A glutamate near the start of a helix stands out on this site, with residues from two loops of the starting antibody gathered around it. It belongs to a four helix bundle protein from an Acidobacteriota bacterium, and it shares the surface with a small hydrophobic patch and a run of charged side chains.

The target sequence, possibly one domain of the protein: MSESIVLTKAIKFALRIVALYRYLTDEKKEFVMSKQILLSGAFIAKHVNAALHARSREAFASEMYVALQKALETQLWLLLLNEAKFISNEQHQSMKDDCVEMIKLTSSISKTSHQNE

The starting design, an antibody Fv: VH: EVQLVESGGGLVQPGGSLRLSCAASGFTFSDYYMNWVRQAPGKGLEWVGEIKSDNDNYTTHYAESVKGRFTISRDDSKNSLYLQMNSLKTEDTAVYYCARILRPYGHFLLPPGQDDPWGQGTTVTVSS VL: DIVMTQTPLSLSVTPGQPASISCKSSQSLVRNSGLTFLNWVLQKPGQSPQRLIYEVSNRSSGVPDRFSGSGSGTDFTLKISRVEAEDVGVYYCMQLYGDYTFGQGTKLEIK

Predicted starting complex, target first:
């Protein structure tokens, strides 16, 4: 998968996370977990973008690993939001599917970068 | 496919009562807010009320014109929505639709292409 | 309640010509999120209502691109670039900001 495709997908997911943040704060009056998931979910794209501008293979791999960690954290927040009844099962599943795709992409790229070193 | 089918309409005298049902299929009914909307003969659409999901403790909201007289309920195990109408007035004469209405946020939290399905409606006539 | 005012209430259009429907709300429909809580609904003759446009300008699945929505705050417009016979029906704007309310409806007919 091209790194530019990964960034495109990360940006699309970040926009869905922004929408989730707006929903939680505006409709559900949830202000704590919403802030955390905004940071973790949007930061996937931040670190993917930083990786694409990295000046070394080591910096690239490091940024992609951080992106993976942000994606894993985001998955946990989605689970907690659903368990606490702030999002529906269908909303959780739809957001989780995109989040799992980000986990797979960032994990695969991080692993491939390491092996080629 | 998503389907909503209303039933229970009929003729009733002013001051009477009537209970409408809406059978839902083709989607996870328990995850969605549900609405009743009515249309008087030759008139426009009028929202009647909304019932939220279990996540929101099934809270309800009603149009001022029906508040205190109408009660919305649901049974998620039967995929069914209900409208209990009491103290009926002639101005309650209408076709009653059940509808799944998605707020703007839902389009970003769900897969693209989500619809707002409406039933075919059931007719309530309130006359002497 | 938020009052939704549509103009015109009736519109007769020659096929192939454009049509425009105005909708004004008694207050802003924009929430702190920046999203605008306005939809357009079409009821074709003998049919149940169907959502045409959501959040001002987004076409529902299957809606042709000759339909476009625009506007902001309190003023909204639905445009049909080239009216076709199947476009006949009653068009409602609908606000979802508070307890839902509809405009009076605009009946579109072919001349």
């Amino acid at each position: 998968m091209s790194e530019s495709i990964v960034l495109t997908k990360a940006i699309k997911f970040a926009l869905r996370i922004v929408a989730l943040y707006r929903y939680l704060t505006d409709e559900k009056k949830e202000f704590v977990m919403s802030k955390q998931i905004l940071l973790s979910g949007a930061f996937i794209a931040k670190h993917v973008n930083a990786a694409l501008h990295a000046r070394s293979r080591e910096a690239f791999a490091s940024e992609m690993y951080v992106a993976l960690q942000k994606a894993l954290e985001t998955q946990l927040w989605l689970l907690l939001l659903n368990e606490a009844k702030f999002i529906s099962n269908e909303q959780h599943q739809s957001m989780k599917d995109d989040c799992v795709e980000m986990i797979k992409l960032t994990s695969s790229i991080s692993k491939t970068s390491h092996q080629n070193e | 496919e998503v389907q909503l089918v209303e039933s229970g309409g009929g003729l009733v005298q002013p001051g009477g009562s009537l209970r409408l049902s809406c059978a839902a299929s083709g989607f996870t009914f328990s995850d969605y807010y549900m609405n009743w909307v009515r249309q008087a003969p030759g008139k426009g659409l009028e929202w009647v009320g909304e019932i939220k999901s279990d996540n929101d403790n099934y809270t309800t909201h009603y149009a001022e014109s029906v508040k205190g007289r109408f009660t919305i309920s649901r049974d998620d195990s039967k995929n069914s929505l209900y409208l209990q109408m009491n103290s009926l007035k002639t101005e309650d004469t209408a076709v009653y639709y059940c509808a799944r209405i998605l707020r703007p946020y839902g389009h970003f939290l769900l897969p693209p292409g989500q619809d707002d399905p409406w039933g075919q409606g059931t007719t309530v006539t309130v006359s002497s | 309640d938020i009052v939704m005012t549509q103009t015109p209430l009736s519109l007769s259009v020659t096929p192939g010509q454009p049509a425009s429907i105005s909708c004004k709300s008694s207050q802003s429909l924009v929430r702190n999120s920046g999203l605008t809580f306005l939809n357009w609904v079409l009821q074709k003759p003998g049919q149940s209502p169907q959502r045409l446009i959501y959040e001002v300008s987004n076409r529902s699945s299957g809606v042709p691109d000759r339909f476009s929505g625009s506007g902001s705050g309190t003023d909204f417009t639905l445009k049909i670039s080239r009216v076709e016979a199947e476009d006949v029906g009653v068009y409602y704007c609908m606000q979802l900001y508070g307890d839902y309310t509809f405009g009076q409806g605009t009946k579109l007919e072919i001349k």

Every structure here is predicted, and every binding outcome is computed from those structures rather than measured. Binder residues carry the prefix VH or VL, and residues without one belong to the target. Numbering runs sequentially along each chain and follows no antibody scheme. Each step makes its swaps on the best design so far, called the working design, and is compared with it.

The first step pairs VH Tyr105 to Trp with VH Leu110 to Pro, and the binder is predicted to underperform the working design by a wide margin. In CDR-H3, the tyrosine lies against Arg22, Tyr23, Asp26 and Glu27 and hydrogen bonds to Asp26, while the leucine rests on Glu90 and Gln91. The variant cannot be placed reliably on the target. The larger ring may crowd the site, or proline may distort the loop, but the two effects cannot be separated. Neither swap is kept.

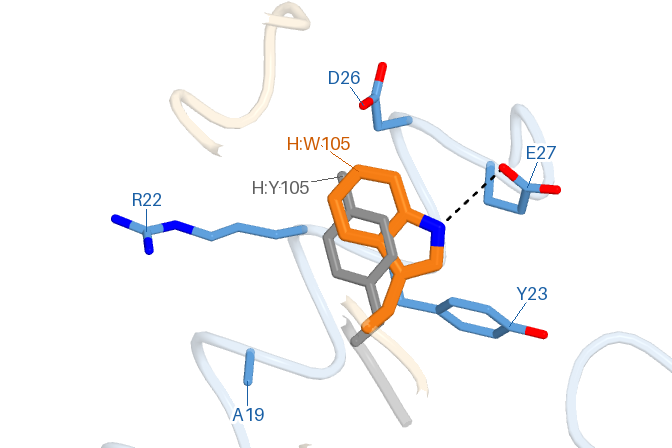
VH Tyr105 to Trp, with the old side chain in gray, the new one in orange, and target residues Ala19, Arg22, Tyr23, Asp26 and Glu27 in blue. Here and below, any dashes link polar atoms that lie close in one sampled model; the discussion ignores those that don't recur across predictions.

Judged against the working design, VH Asp31 to Thr diminishes predicted binding. This CDR-H1 aspartate touches Ser88, Asn89 and Glu90 and hydrogen bonds to the Glu90 backbone, despite the nearby like charge. Threonine retains only Ser88. The backbone bond from VH Thr28 to Glu90 also goes, as does the contact of VH Pro111 with Ser94. Relief from repulsion apparently fails to repay the poorer fit, and aspartate stays.

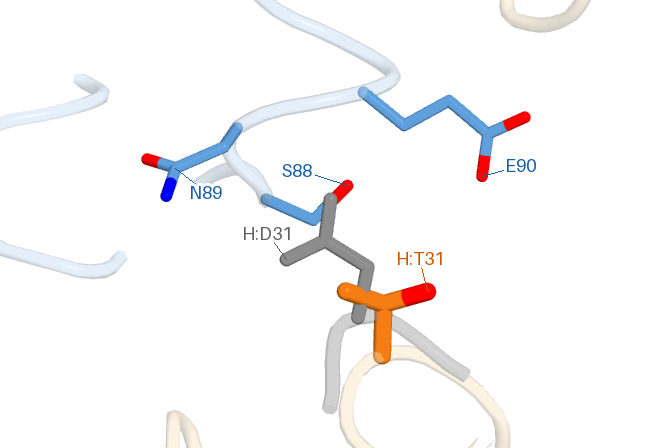
VH Asp31 to Thr, beside target residues Ser88, Asn89 and Glu90.

For VH Asp56 to Pro, the computed effect on binding is strongly unfavorable. The aspartate, in CDR-H2, forms a salt bridge with Lys28, and the variant yields no dependable complex. Proline removes the charge and restricts the backbone, either of which could be responsible. The swap is dropped.

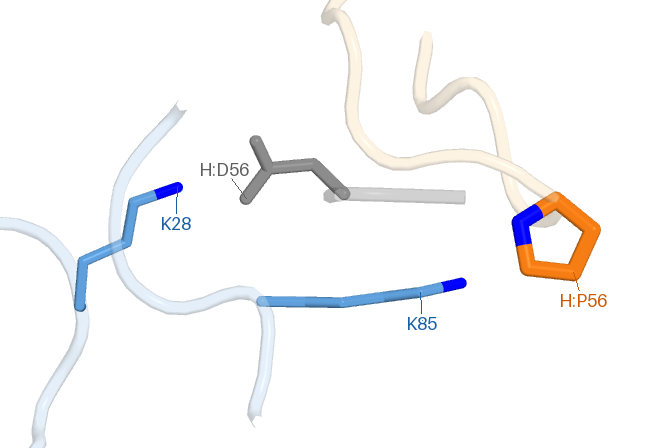
VH Asp56 to Pro, laid onto the earlier design's pose, with target residues Lys28 and Lys85.

With VH Asp31 to Thr and VH Arg103 to Lys together, the modelled hold on the target loosens. Lysine preserves the CDR-H3 salt bridge to Glu27 and also leans against that residue, while threonine touches only Glu90. VH Phe108 gains contact with Leu20, Tyr23 and Gln91, but Glu90 loses VH Tyr32 and the backbone bond from VH Thr28. Since threonine alone already sets the design back, lysine need not be at fault. Both swaps are set aside.

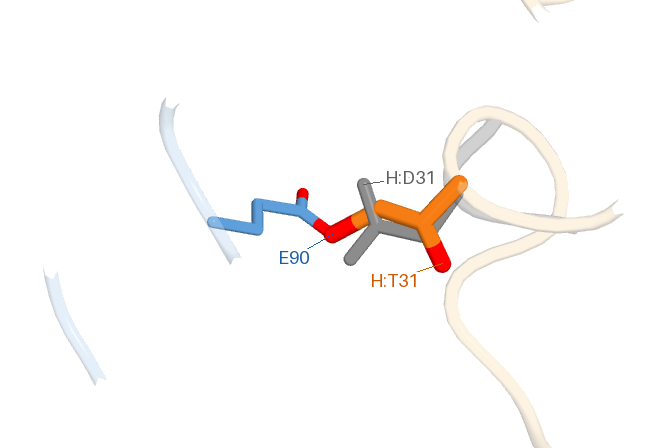
VH Asp31 to Thr near target Glu90, with the old binder laid onto the new pose.

The VH Asp31 to His variant is predicted to be a much weaker binder than the working design. Its position on the target is too uncertain for contacts to be read. Plausibly the ring is too bulky for the spot that aspartate fills against Ser88, Asn89 and Glu90. The working design is unchanged.

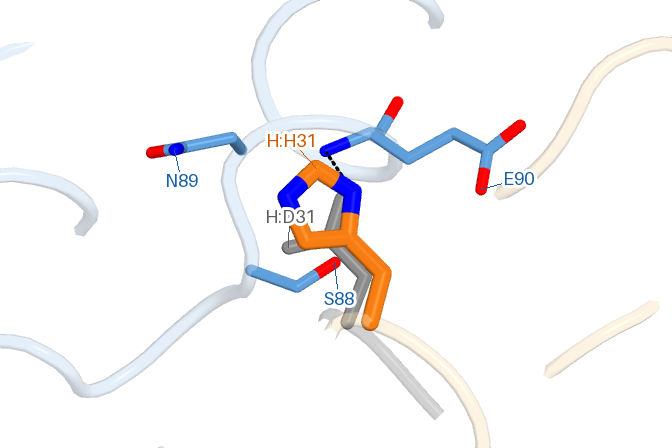
VH Asp31 to His, with target residues Ser88, Asn89 and Glu90.

Think of VH Tyr32 to Ala as a roughly neutral swap for predicted binding. The CDR-H1 tyrosine lies against Glu90 and hydrogen bonds to it, whereas alanine makes no lasting contact, and VH Thr28 lets go of Glu90 too. That so much can vanish at no clear cost suggests these neutral partners draw little from the glutamate. With nothing gained, the swap is not adopted.

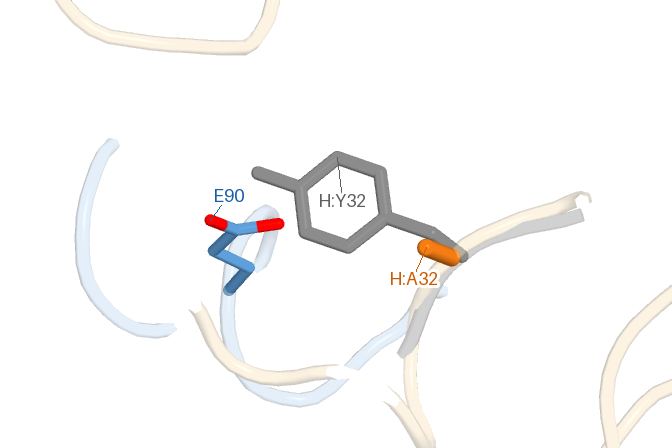
VH Tyr32 to Ala, next to target Glu90.

Assessed with VH Asp31 to Gly, the binder is expected to underperform the working design. Glycine only grazes Ser88 and Glu90. VH Thr28 loses its hydrogen bonds to Glu90 and VH Asp54 its salt bridge to Lys85, although VH Asn55 now reaches Ser88. Removing the side chain probably costs packing and leaves the loop more mobile, so glycine is not carried forward.

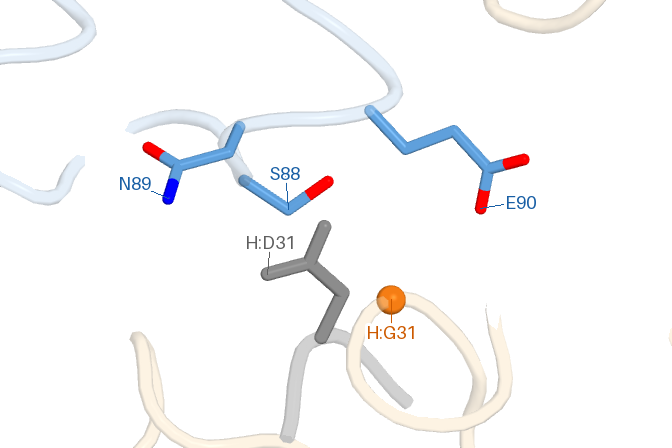
VH Asp31 to Gly, with target residues Ser88, Asn89 and Glu90.

Compared with the working design, VH Gly106 to Arg sharply diminishes computed binding. The CDR-H3 glycine has no persistent target contact, and with arginine no trustworthy arrangement of the complex emerges. A long, positive side chain may fit poorly near Glu90 and Gln91, but the contacts do not establish a cause. The swap is discarded.

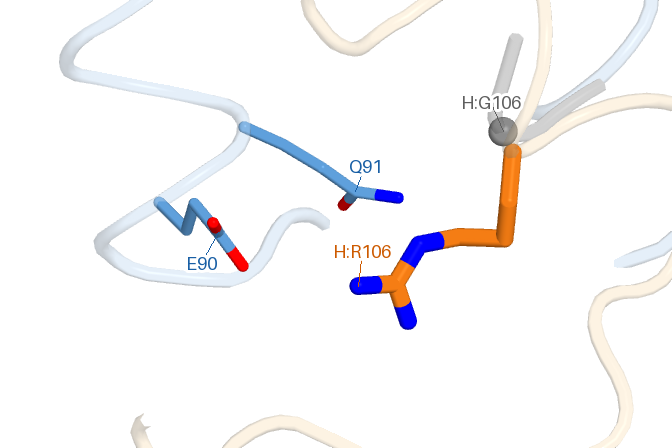
VH Gly106 to Arg, near target residues Glu90 and Gln91.

For VH Tyr32 to Arg, the predicted effect on binding is favorable. The tyrosine's hydrogen bond and packing at Glu90 give way to a salt bridge, while VH Thr28 loses its backbone bond there. Since alanine performs about like tyrosine, the gain most likely comes from giving the glutamate an opposite charge. VH Arg32 joins the working design.

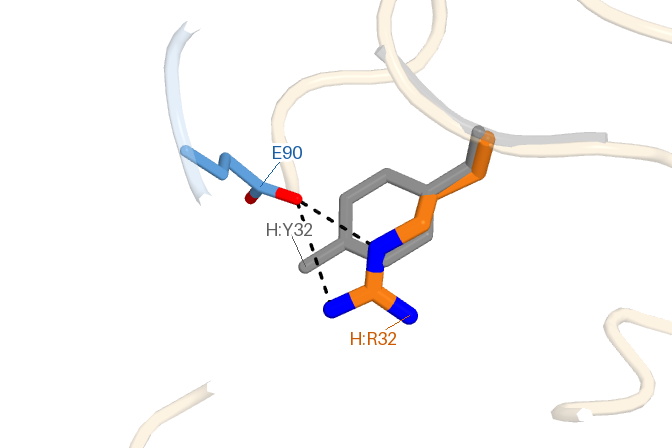
VH Tyr32 to Arg, next to target Glu90.

With VH Tyr33 to Gln and VL Phe37 to Leu, the predicted hold on the target loosens. The tyrosine hydrogen bonds to Lys28, and the CDR-L1 phenylalanine brushes Asp26 and Glu27. Neither replacement stays in contact. VH Asn55 picks up Ser88 and VL Ser33 gains a hydrogen bond to Asp26, apparently without making up the loss. The reach of either aromatic residue could matter, and both are retained.

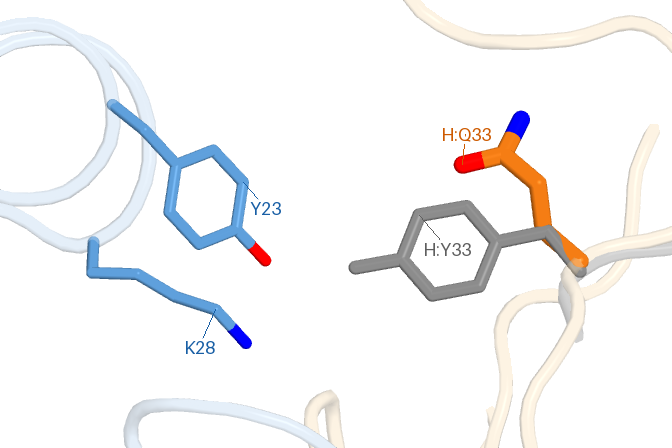
VH Tyr33 to Gln, with target residues Tyr23 and Lys28.

The VH Pro111 to Asn variant is modelled as a weaker binder than the working design. Proline rests on Ser94, while asparagine finds no steady partner. Elsewhere, VL Ser33 bonds to Asp26 and VL Leu35 meets Arg22. The proline ring may both supply packing and help shape CDR-H3, and it stays.

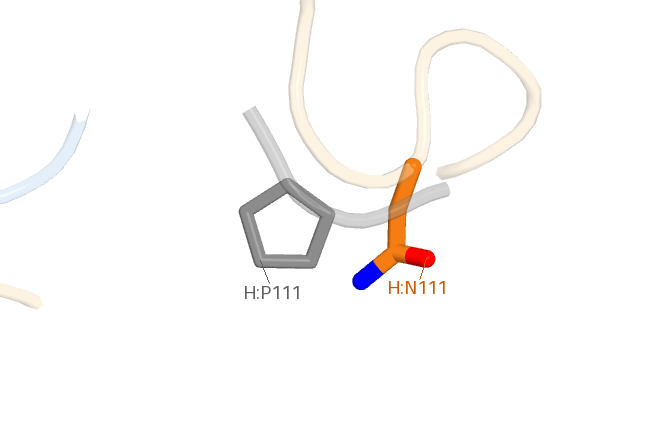
VH Pro111 to Asn, with the old binder laid onto the new pose and no target residue near enough to draw.

Think of VH Tyr105 to Ala as an upgrade to predicted binding. Alanine touches only Tyr23, giving up the tyrosine's packing against Arg22, Asp26 and Glu27 and its hydrogen bond to Asp26. The salt bridge from VL Arg31 to Glu27 disappears as well. These losses do not explain the gain, though a small side chain might let the loop settle with less strain. VH Ala105 enters the working design alongside VH Arg32.

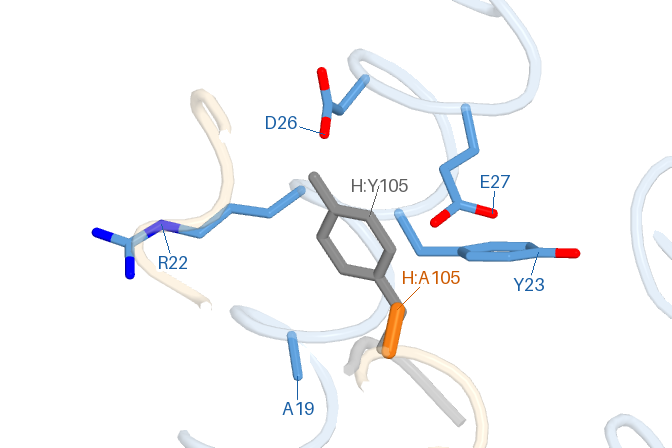
VH Tyr105 to Ala, with target residues Ala19, Arg22, Tyr23, Asp26 and Glu27.

Assessed with VH Asp31 to Arg, the binder is predicted to fall far below the working design. A positive charge near Glu90 looks attractive, yet no credible binding arrangement replaces the aspartate's fit against Ser88, Asn89 and Glu90. As with histidine, bulk is a plausible cause, and the adjacent VH Arg32 may add repulsion. The swap is dropped.

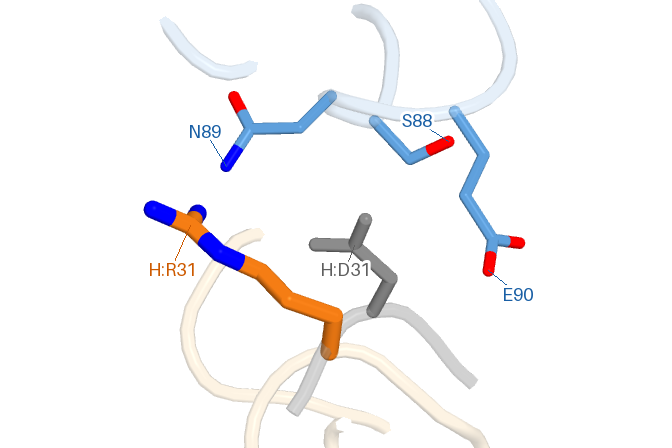
VH Asp31 to Arg, with target residues Ser88, Asn89 and Glu90.

Judged against the working design, VH Asp56 to Ile greatly diminishes expected binding. Isoleucine cannot form the salt bridge to Lys28, and the binder's placement becomes uncertain. Proline and isoleucine differ in their demands on the backbone but both remove the acid, which points to the charge pair as the likely need. Aspartate remains.

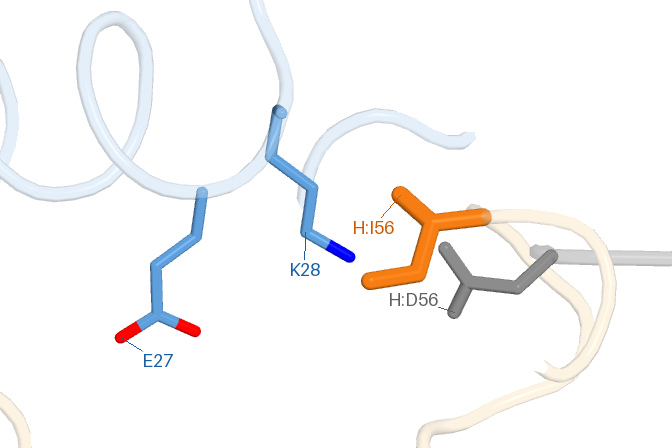
VH Asp56 to Ile, with target residues Glu27 and Lys28.

For VH Asp31 to Thr combined with VH Gly106 to Glu, the computed effect on binding is favorable. Threonine sits against Ser88 and hydrogen bonds to Glu90, without the aspartate's like charge. Glutamate, where glycine offers no steady contact, lies along Tyr23 and hydrogen bonds to Gln91. Threonine's earlier showing makes it tempting to credit glutamate, but the design now carries VH Arg32 and VH Ala105, and neither swap is tried alone in that setting. Both are carried forward.

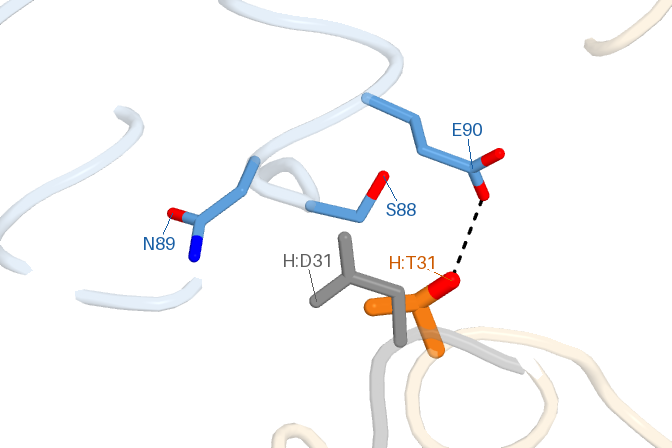
VH Asp31 to Thr, with target residues Ser88, Asn89 and Glu90.

With VH Thr28 to Ile, the predicted hold on the target is essentially unchanged. This CDR-H1 threonine now only skims Glu90, and isoleucine makes fuller contact. Extra hydrocarbon against a charged side chain probably earns little, so the working design keeps threonine.

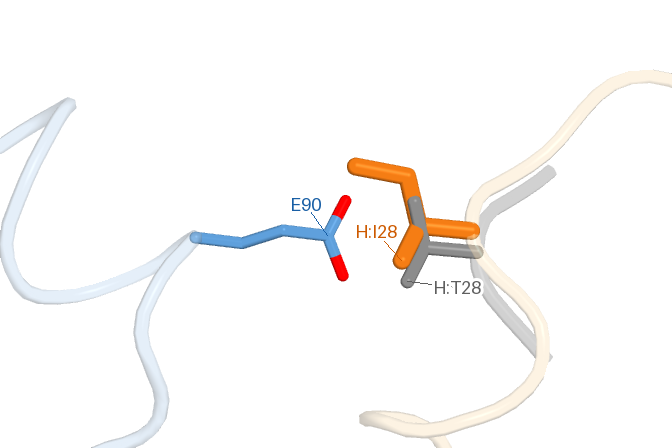
VH Thr28 to Ile, next to target Glu90.

The best design overall carries VH Asp31 to Thr, VH Tyr32 to Arg, VH Tyr105 to Ala and VH Gly106 to Glu, with VL unchanged. It is predicted to bind far better than the start, through a confidently modelled interface.

Its sequence: VH: EVQLVESGGGLVQPGGSLRLSCAASGFTFSTRYMNWVRQAPGKGLEWVGEIKSDNDNYTTHYAESVKGRFTISRDDSKNSLYLQMNSLKTEDTAVYYCARILRPAEHFLLPPGQDDPWGQGTTVTVSS VL: DIVMTQTPLSLSVTPGQPASISCKSSQSLVRNSGLTFLNWVLQKPGQSPQRLIYEVSNRSSGVPDRFSGSGSGTDFTLKISRVEAEDVGVYYCMQLYGDYTFGQGTKLEIK

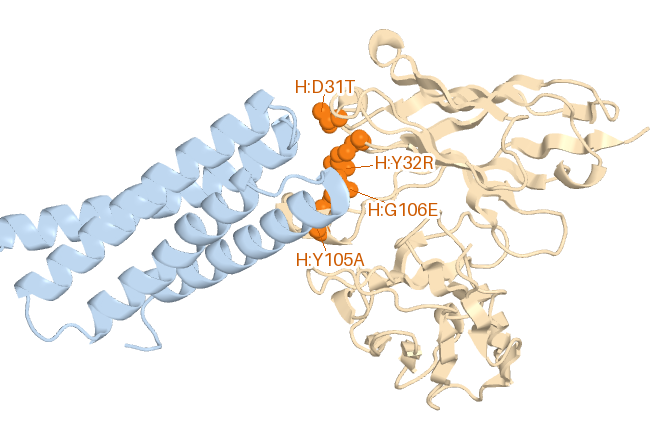
The whole final complex, with the target in pale blue, the binder in pale orange, and side chains that differ from the start as orange spheres.

The predictions favor a binder that answers this target's charges from particular positions: VH Arg32 for Glu90, VH Asp56 for Lys28, and a basic residue such as VH Arg103 for Glu27. VH Tyr33 adds a hydrogen bond to Lys28, and VH Asn55 one to the Ile87 backbone. Nonpolar CDR-H3 side chains supply the packing. VH Phe108 and VH Leu109 together cover Ala19, Leu20 and Tyr23 while their backbones bond to Arg16, though neither is varied here, and VH Leu110 and VH Pro111 extend the contact to Gln91 and Ser94. CDR-L1 lines Arg22, Asp26 and Glu27.

Near Tyr23, the models prefer a small residue at VH 105 and glutamate at VH 106, the latter in company with threonine at VH 31. They disfavor glycine or bulky side chains at VH 31, arginine at VH 106, nonpolar replacements for VH Asp56, and asparagine in place of VH Pro111. They also count against pairing VH Trp105 with VH Pro110, or VH Gln33 with VL Leu37. On this surface, well placed charge and suitable size appear to do more for predicted binding than added contact alone.